An antibody that binds this target has to satisfy several kinds of chemistry at once. The site mixes acidic side chains, which call for positive charge or hydrogen bonding, with aromatic rings, small polar residues and a little exposed greasy surface. A side chain that suits one of these neighbours can be wrong for the next.

The target is the head-tail adaptor protein, possibly a single domain of it; proteins of this kind help join a phage's head to its tail. Neither the structures nor the binding outcomes here come from the bench: both are computed predictions.

Target sequence: MRTNGTFEYKPVGSVQTDPKTGFAIPNDKAPFLQGCECQIDKSIPAKQVVGTDGQIYAYTYDVFIPKYFDGVLAIGCTVRITSEDGGIDEFVVSGVDNMNRKYIEIWG

Starting antibody, heavy then light variable domain: VH: QVQLQESGPGLVKPSETLSLTCAVSGHSISSLYLWGWIRQPPGRGLEWIGSIYGTGISYTNPSLKSRATISVDTSKNQFSLKLNSVTAADTAVYYCARGGKDIKAFAYWGQGTLVTVSS VL: DIQLTQSPSFLSASVGDRVTIICRASQGINKLLAWYQQKPGKAPKLLIYAASRLYSGVPSRFSGSGSGTEFTLTISSLQPEDFATYYCQQYYTFPNTFGQGTKVEIK

Here is the predicted structure of the unmutated complex.
């Protein structure tokens, strides 16, 4: 694979509940963990995919991560990507595919 | 088989820019590894300055308050450190390093080069 | 930032002794910790990564353990070439940080 960026990510399950509303509050104070080089594909306009629940989801970023990555990426993780052209963006992982032997794929 | 060699001036005047280059041999810098700069003031501990990937994306120590810039030149198989506005506190042995295969810890180190900041 | 604190900072030991060095992290870093050996005038040398994994070519008398916030480097039978300064380092998040070092000297 040819990498064109890097990523950092937040630990899975760092969510607090607002006692007044009962809604989840993301833990903005959790540090971004060191990731690695990756391939970032950006779609404009956002691509659509049918989820396993039959619903249509849209995503802008499709990220391919080398198999040597030793962390845990799951739906709901916050990922910060940095591209080689200097762009920085964040997204919440909408899907994960790690069935490929060469890379881990995430999108959101 | 991978070898790293630091080069640059051993003496830098206060307020000037410290510039170092790490020449890499036996392996391509554009491979999927993390490349780093670490320094050690005389008689003191190790301090991470920053790391860079072959893509040119870098991360630096906030304690250096944006004075540090790390860059890569894949055509020359080199990566570099610039440290602006140096003071005597920047006197140290400077090491370049690389992570191991599938290992983010620094497995390969240059010999180190002493940089003295003095009038 | 994640601080690493080593104990002891200084240790006197004899050849054949069992030596134990502790590294404590200011917050959980899972197992993303490395140990290095450094002799005077030389670059650091990787001993242990992922808290307990022995790096290639390192003698089996070196071992590491721990996870989360407390980690241990053990030398089971100290040899003359093991008198050095030992550093822990976390690579869980940027900035990467090192412990202050533990100097092991001959008694």
């Amino acid at each position: 694979m040819r990498t064109n960026g890097t990523f950092e990510y937040k630990p899975v399950g760092s969510v607090q509940t607002d006692p007044k509303t009962g809604f989840a509050i993301p833990n903005d104070k959790a540090p971004f963990l060191q990731g690695c080089e990756c391939q970032i594909d950006k779609s404009i306009p956002a691509k659509q995919v049918v989820g396993t629940d039959g619903q249509i989801y849209a995503y802008t970023y499709d990220v391919f991560i080398p198999k040597y990555f030793d962390g845990v990426l799951a739906i709901g993780c916050t990922v910060r990507i940095t591209s080689e052209d200097g762009g920085i963006d964040e997204f919440v992982v909408s899907g994960v595919d790690n069935m490929n032997r060469k890379y881990i794929e995430i999108w959101g | 088989q991978v070898q790293l060699q630091e080069s640059g001036p051993g003496l830098v005047k206060p307020s000037e820019t410290l510039s170092l280059t790490c020449a890499v041999s036996g392996h391509s810098i554009s491979s999927l590894y993390l490349w780093g700069w670490i320094r050690q003031p005389p008689g003191r501990g190790l301090e991470w300055i920053g790391s860079i990937y072959g893509t040119g994306i870098s991360y630096t120590n906030p304690s250096l308050k944006s004075r540090a810039t790390i860059s890569v030149d894949t055509s020359k198989n080199q990566f570099s450190l610039k440290l602006n506005s140096v003071t005597a506190a920047d006197t140290a042995v400077y090491y370049c390093a690389r992570g191991g295969k599938d290992i983010k810890a620094f497995a390969y180190w240059g010999q180190g080069t002493l940089v003295t900041v003095s009038s | 930032d994640i601080q690493l604190t080593q104990s002891p900072s200084f240790l006197s030991a004899s050849v054949g002794d069992r030596v134990t060095i502790i590294c404590r992290a200011s917050q959980g870093i899972n197992k993303l910790l490395a140990w290095y050996q450094q002799k005077p005038g030389k670059a650091p040398k990787l001993l242990i990564y992922a808290a307990s994994r022995l790096y290639s070519g390192v003698p089996s008398r070196f071992s590491g353990s721990g996870s989360g916030t407390e980690f241990t480097l053990t030398i089971s039978s100290l040899q003359p070439e093991d008198f050095a300064t030992y550093y822990c380092q976390q690579y869980y998040t940027f900035p990467n940080t090192f412990g202050q070092g533990t100097k092991v000297e001959i008694k």

Residues are numbered sequentially along each chain, not by an antibody scheme. On the target, strands supply N4, G5, T6, E8, L33, Q34, E37 and T82, while loops supply T3, F32, Y68, D70 and E84. In the starting antibody, heavy K104 pairs its charge with target D70, and heavy Y53, I57 and Y59 cover the strands around T6. Light Y92, T93, F94 and N96 line up along F32, L33 and Q34.

Each variant below is compared with the parent sequence, the best design so far. Try to guess each outcome once the substitutions are named.

## Variant 1: heavy Y33->F

This substitution in CDR-H1 removes only a hydroxyl. In the parent sequence, heavy Y33 just grazes target E37.

The variant is predicted to be tolerated, ranking level with the parent sequence, which stays in place. F33 keeps no lasting contact with the target. Since so little touched the target before, there was probably little to lose.

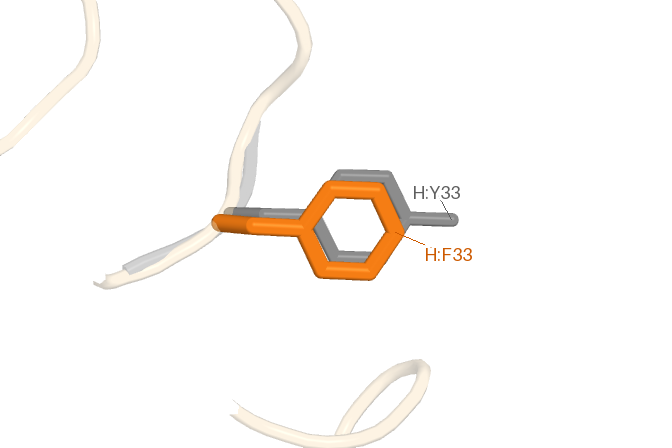
Heavy Y33->F, with the old side chain gray and the new one orange; no target residue, which would be blue, is close enough to be drawn. Each close-up shows one of several predicted models, with close polar atoms joined by dashes; a bond that most other predictions lack is treated as absent in the text.

## Variant 2: heavy Y53->G/I57->V

Both positions lie in CDR-H2. Heavy Y53 rests against target T6, C36 and E37; heavy I57 covers G5, T6, T82, S83 and E84.

By the model, this variant is much less likely to bind, and the parent sequence is kept. The predicted complex is too uncertain for new contacts to be read. Glycine has no side chain to replace the tyrosine's contacts, which may contribute, but the pair cannot be separated here.

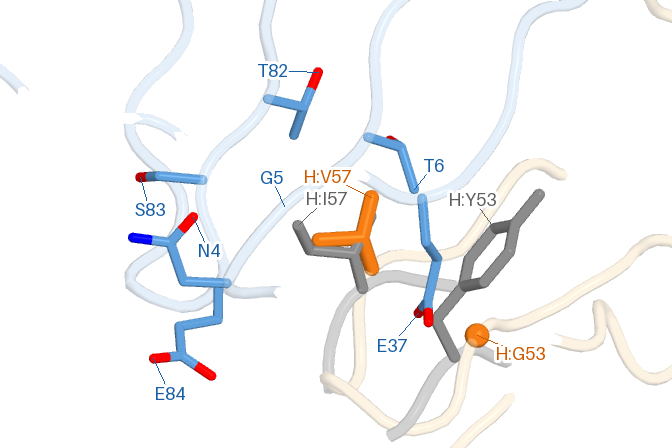
Heavy Y53->G and I57->V near target T6, E37, T82 and E84.

## Variant 3: heavy G99->R/K104->T

Here CDR-H3 changes twice. Heavy G99 has no lasting contact with the target, while heavy K104 forms a salt bridge with D70.

The pair ranks better than the parent sequence and replaces it. R99 now forms a salt bridge with target E37, and it hydrogen-bonds to and stacks against Y68. T104 only skims Q34, Y68 and D70. Nearby, light L32 settles against D70, while heavy I57 loses S83 and E84. The new pairing of opposite charges at E37 plausibly outweighs the one given up at D70, though the two substitutions are not tested apart.

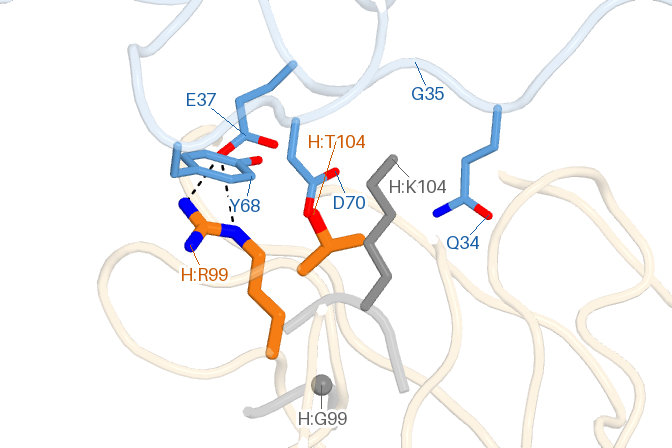
Heavy G99->R and K104->T near target E37, Y68 and D70.

## Variant 4: heavy D102->W

Also in CDR-H3, heavy D102 makes slight contact with target Y68. The substitution trades a small acid for a large aromatic ring.

The model expects a far weaker binder, so the parent sequence stands. No reliable arrangement emerges for W102, and the contacts do not explain the drop. Tryptophan's bulk may simply be too much for this spot.

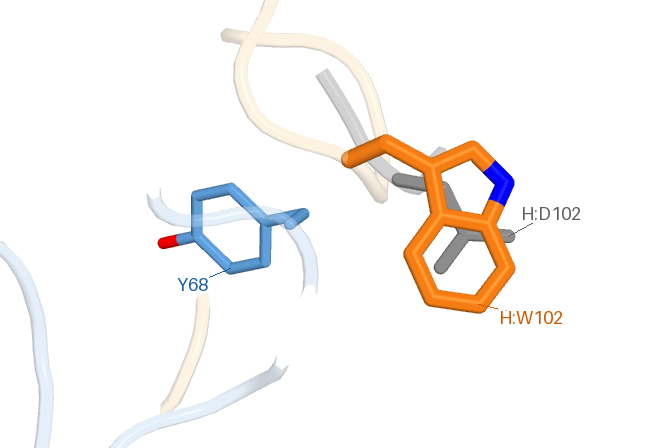
Heavy D102->W near target Y68, with the variant laid onto the earlier design's pose.

## Variant 5: heavy I57->Y, light L32->M

Heavy I57, in CDR-H2, now lies against target G5, T6 and T82. Light L32, in CDR-L1, sits against D70.

Together the two are predicted to be tolerated, with no real gain or loss, and the parent sequence remains. Heavy Y57 keeps only T82, while light M32 still covers D70. Heavy D102 gains packing on Y68 as R99 loses its own. These small trades may roughly cancel.

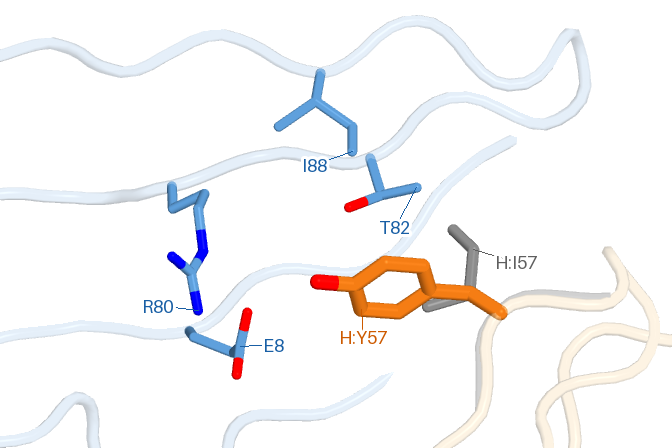
Heavy I57->Y near target E8 and T82, with the old binder laid onto the new pose.

## Variant 6: heavy I57->T

The same heavy position returns, this time alone. The isoleucine touching target G5, T6 and T82 gives way to a smaller, more polar side chain.

This substitution is predicted to be strongly advantageous, and the variant becomes the parent sequence. Yet T57 only skims T82, so direct contact at this position shrinks; elsewhere, heavy D102 now rests on Y68. The contacts do not account for so large a gain. One possibility is that a small, neutral, polar group suits these polar surroundings better than a greasy one.

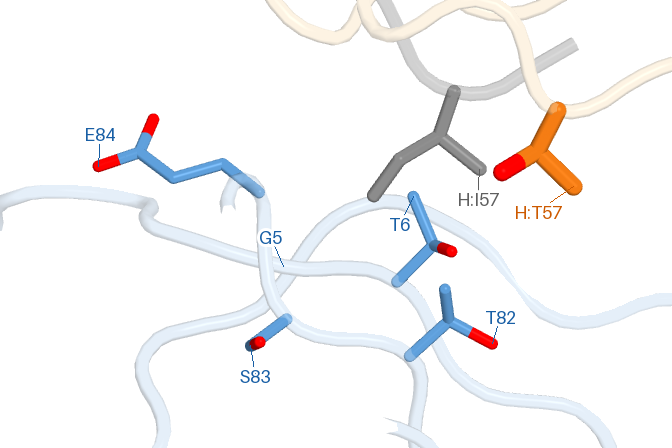
Heavy I57->T near target G5, T6, T82 and E84.

## Variant 7: heavy L34->K

Heavy L34, in CDR-H1, lightly touches target Q34. Lysine adds length and a positive charge.

The variant ranks far worse, and the parent sequence is retained. K34 touches target Q34 as lightly as the leucine did, so the visible losses lie elsewhere: heavy L32 leaves N4 and G5, and heavy D102 leaves Y68. A charge in place of a greasy side chain may disturb the neighbouring loops.

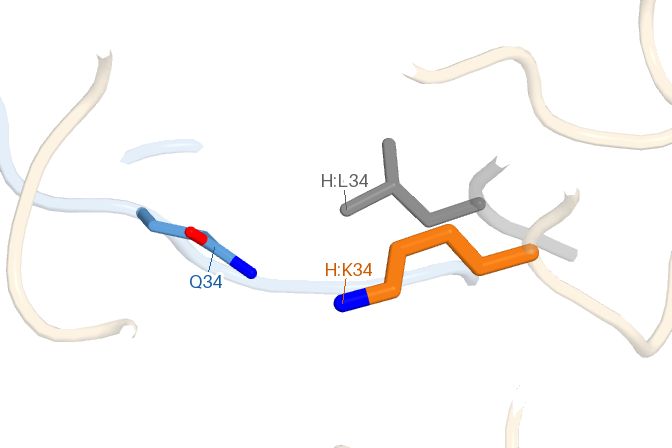
Heavy L34->K near target Q34.

## Variant 8: light L32->Q

Light L32 lies against target D70. Glutamine is similar in size but polar.

In the model's ranking, the variant and the parent sequence come out about even, so the latter stays. Q32 still covers D70. Light Y91 gains a hydrogen bond to D70, and heavy Y59 gains one to E8, without any clear predicted benefit. The position seems to need a side chain of reasonable reach more than a greasy one.

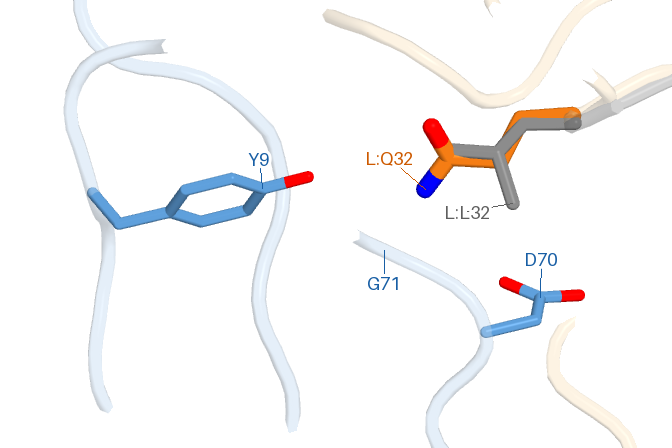
Light L32->Q near target Y9, D70 and G71.

## Variant 9: heavy T55->S/R99->L

Heavy T55, in CDR-H2, rests on target E84. Heavy R99 holds its salt bridge with E37 and its contacts with Y68.

This pair is predicted to be severely damaging, and the parent sequence is unchanged. Neither S55 nor L99 keeps a lasting contact, although heavy T104 moves onto Y68. Leucine carries no charge to pair with E37, a likely part of the loss, but the serine's share is unknown.

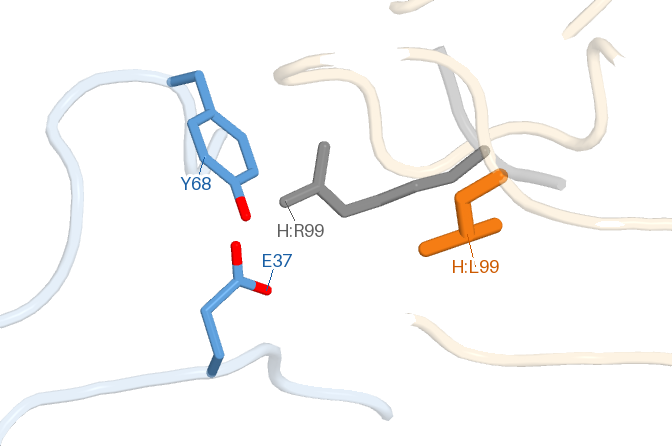
Heavy R99->L near target E37 and Y68.

## Variant 10: heavy Y53->L

In the current parent sequence, heavy Y53 lies against target T6. Leucine is still greasy, but has neither the ring nor the hydroxyl.

The expected result is a much weaker binder, and the parent sequence holds. The model settles on no dependable pose for L53. Greasy character alone is apparently not enough here; the tyrosine's aromatic ring, its hydroxyl or both may matter.

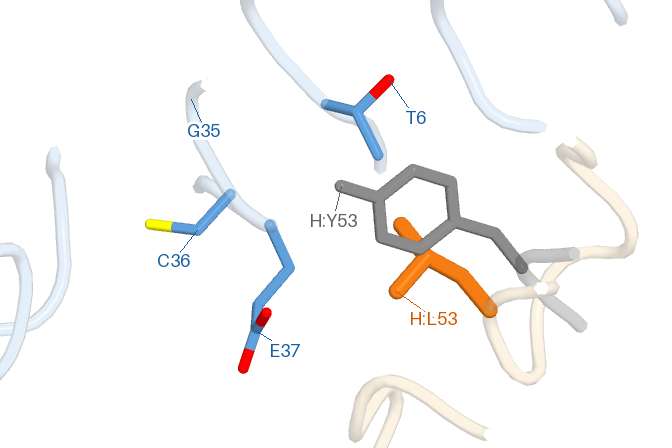
Heavy Y53->L near target T6, C36 and E37.

## Variant 11: heavy Y59->T, light N96->M

Heavy Y59, in CDR-H2, packs against target E8. Light N96, in CDR-L3, hydrogen-bonds to Q34.

Far less likely to bind, by the model, this variant leaves the parent sequence in place. Its contacts cannot be read with confidence. Threonine is much smaller than tyrosine, and nonpolar methionine is a poor substitute for asparagine's hydrogen bond. Either change could be responsible.

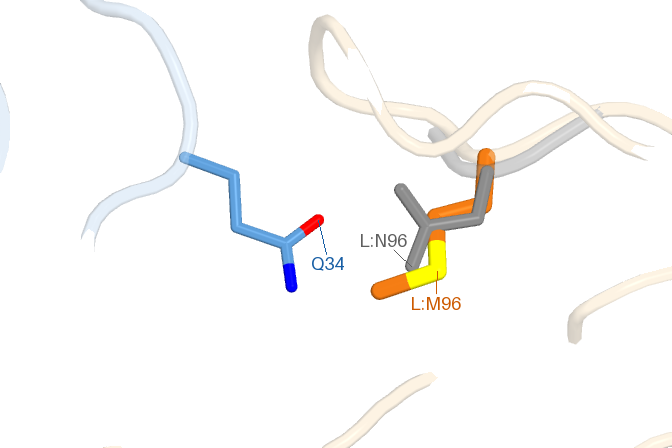
Light N96->M near target Q34, with the variant laid onto the earlier design's pose.

## Variant 12: heavy T57->D

Heavy T57 makes only light contact with target T82. Aspartate is close to threonine in size but negatively charged.

The substitution is predicted to be highly damaging, so the parent sequence stays. No trustworthy pose shows where D57 goes. The site already holds acidic E8, E37 and E84, so repulsion between like charges is a reasonable suspicion.

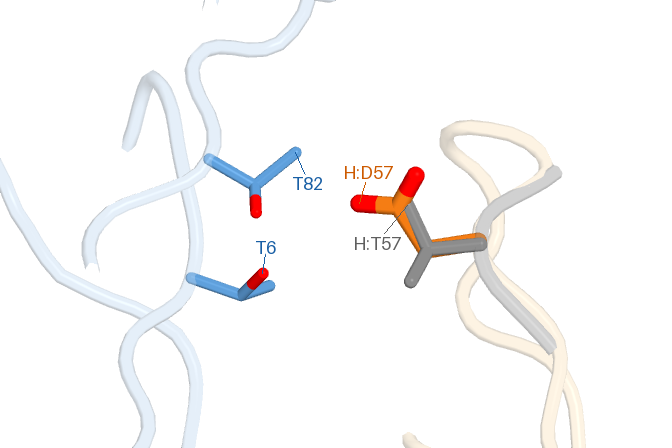
Heavy T57->D near target T6 and T82, with the variant laid onto the earlier design's pose.

## Variant 13: heavy D102->G, light N96->G

Heavy D102 now packs on target Y68, and light N96 hydrogen-bonds to Q34. Glycine replaces both.

The variant ranks far below the parent sequence, which is kept. Its predicted pose is too unsure to interpret. Glycine has no side chain to restore either contact, but the test does not show which loss matters more.

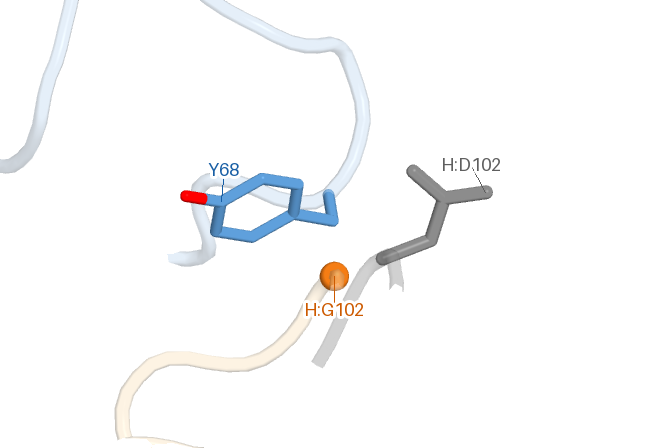
Heavy D102->G near target Y68.

## Variant 14: heavy R99->H

Heavy R99 again faces target E37 and Y68, and this time it changes alone. Histidine keeps some polarity and adds an aromatic ring.

It is expected to be a far weaker binder, and the parent sequence survives. The position of H99 is not predicted reliably. Histidine is shorter and mostly uncharged at neutral pH, so it probably cannot match arginine's salt bridge with E37.

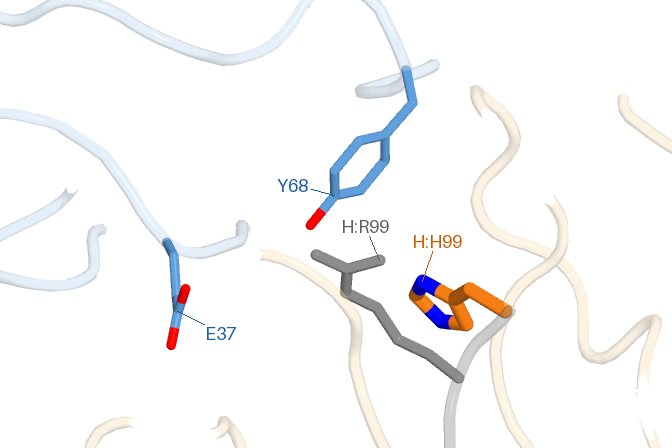
Heavy R99->H near target E37 and Y68.

## Variant 15: light L32->N/Y91->I

Light L32 lies on target D70; light Y91, in CDR-L3, lightly touches Q34 and D70.

The pair is predicted to be heavily damaging, and the parent sequence does not change. No clear pose supports new contacts. Asparagine is shorter than leucine, and isoleucine lacks tyrosine's ring and hydroxyl; either could contribute.

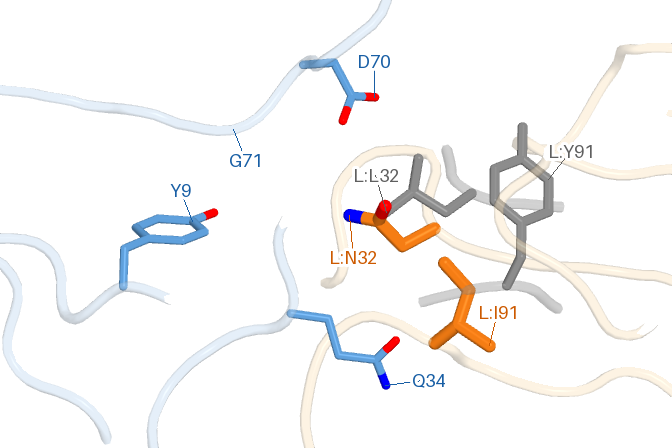
Light L32->N and Y91->I near target Y9, Q34 and D70.

## The resulting design

The best design is the variant 6 sequence, which carries heavy G99->R, K104->T and I57->T. It ranks far better than the starting antibody, by the model.

Final antibody, heavy then light variable domain: VH: QVQLQESGPGLVKPSETLSLTCAVSGHSISSLYLWGWIRQPPGRGLEWIGSIYGTGTSYTNPSLKSRATISVDTSKNQFSLKLNSVTAADTAVYYCARRGKDITAFAYWGQGTLVTVSS VL: DIQLTQSPSFLSASVGDRVTIICRASQGINKLLAWYQQKPGKAPKLLIYAASRLYSGVPSRFSGSGSGTEFTLTISSLQPEDFATYYCQQYYTFPNTFGQGTKVEIK

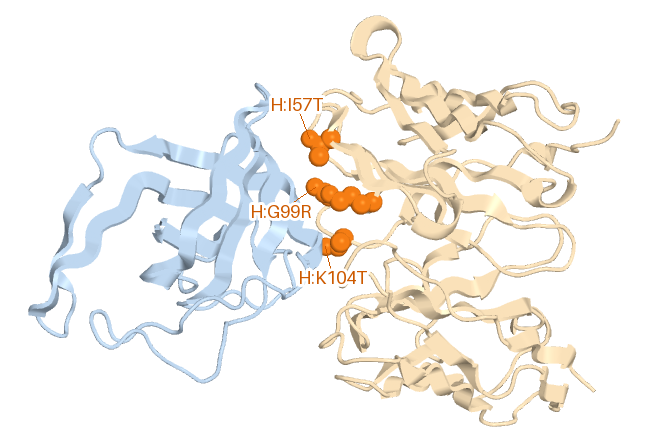
The whole final complex, with the target pale blue, the antibody pale orange, and the side chains that differ from the start as orange spheres.

## What this target wants from a binder

The predictions favor arginine at heavy 99, facing target E37 and Y68. Histidine alone is damaging there, and leucine fails alongside a second change. Whether K104->T helps or merely accompanies the arginine remains open.

Heavy 53 favors tyrosine against T6: leucine alone is damaging, and glycine fails in a pair. Heavy 57 favors a small, neutral, polar side chain. Threonine outranks isoleucine, tyrosine brings no gain when paired with a light-chain change, and aspartate is best avoided.

Keep heavy D102 near Y68, since tryptophan is damaging and glycine fails in a pair. Keep leucine at heavy 34 rather than lysine. Heavy Y59, by E8, and light N96, by Q34, are also prudent to keep, though they were changed only in pairs.

There is more freedom at heavy 33, where phenylalanine is tolerated, and at light 32, where glutamine is tolerated alone and methionine in a pair. Asparagine at light 32 is doubtful, because it was tried only with the loss of light Y91.

Overall, the predictions favor matching the acidic E37 with positive charge, keeping aromatic and hydrogen-bonding side chains where they already meet the target, and adding neither negative charge at heavy 57 nor bulk at heavy 102.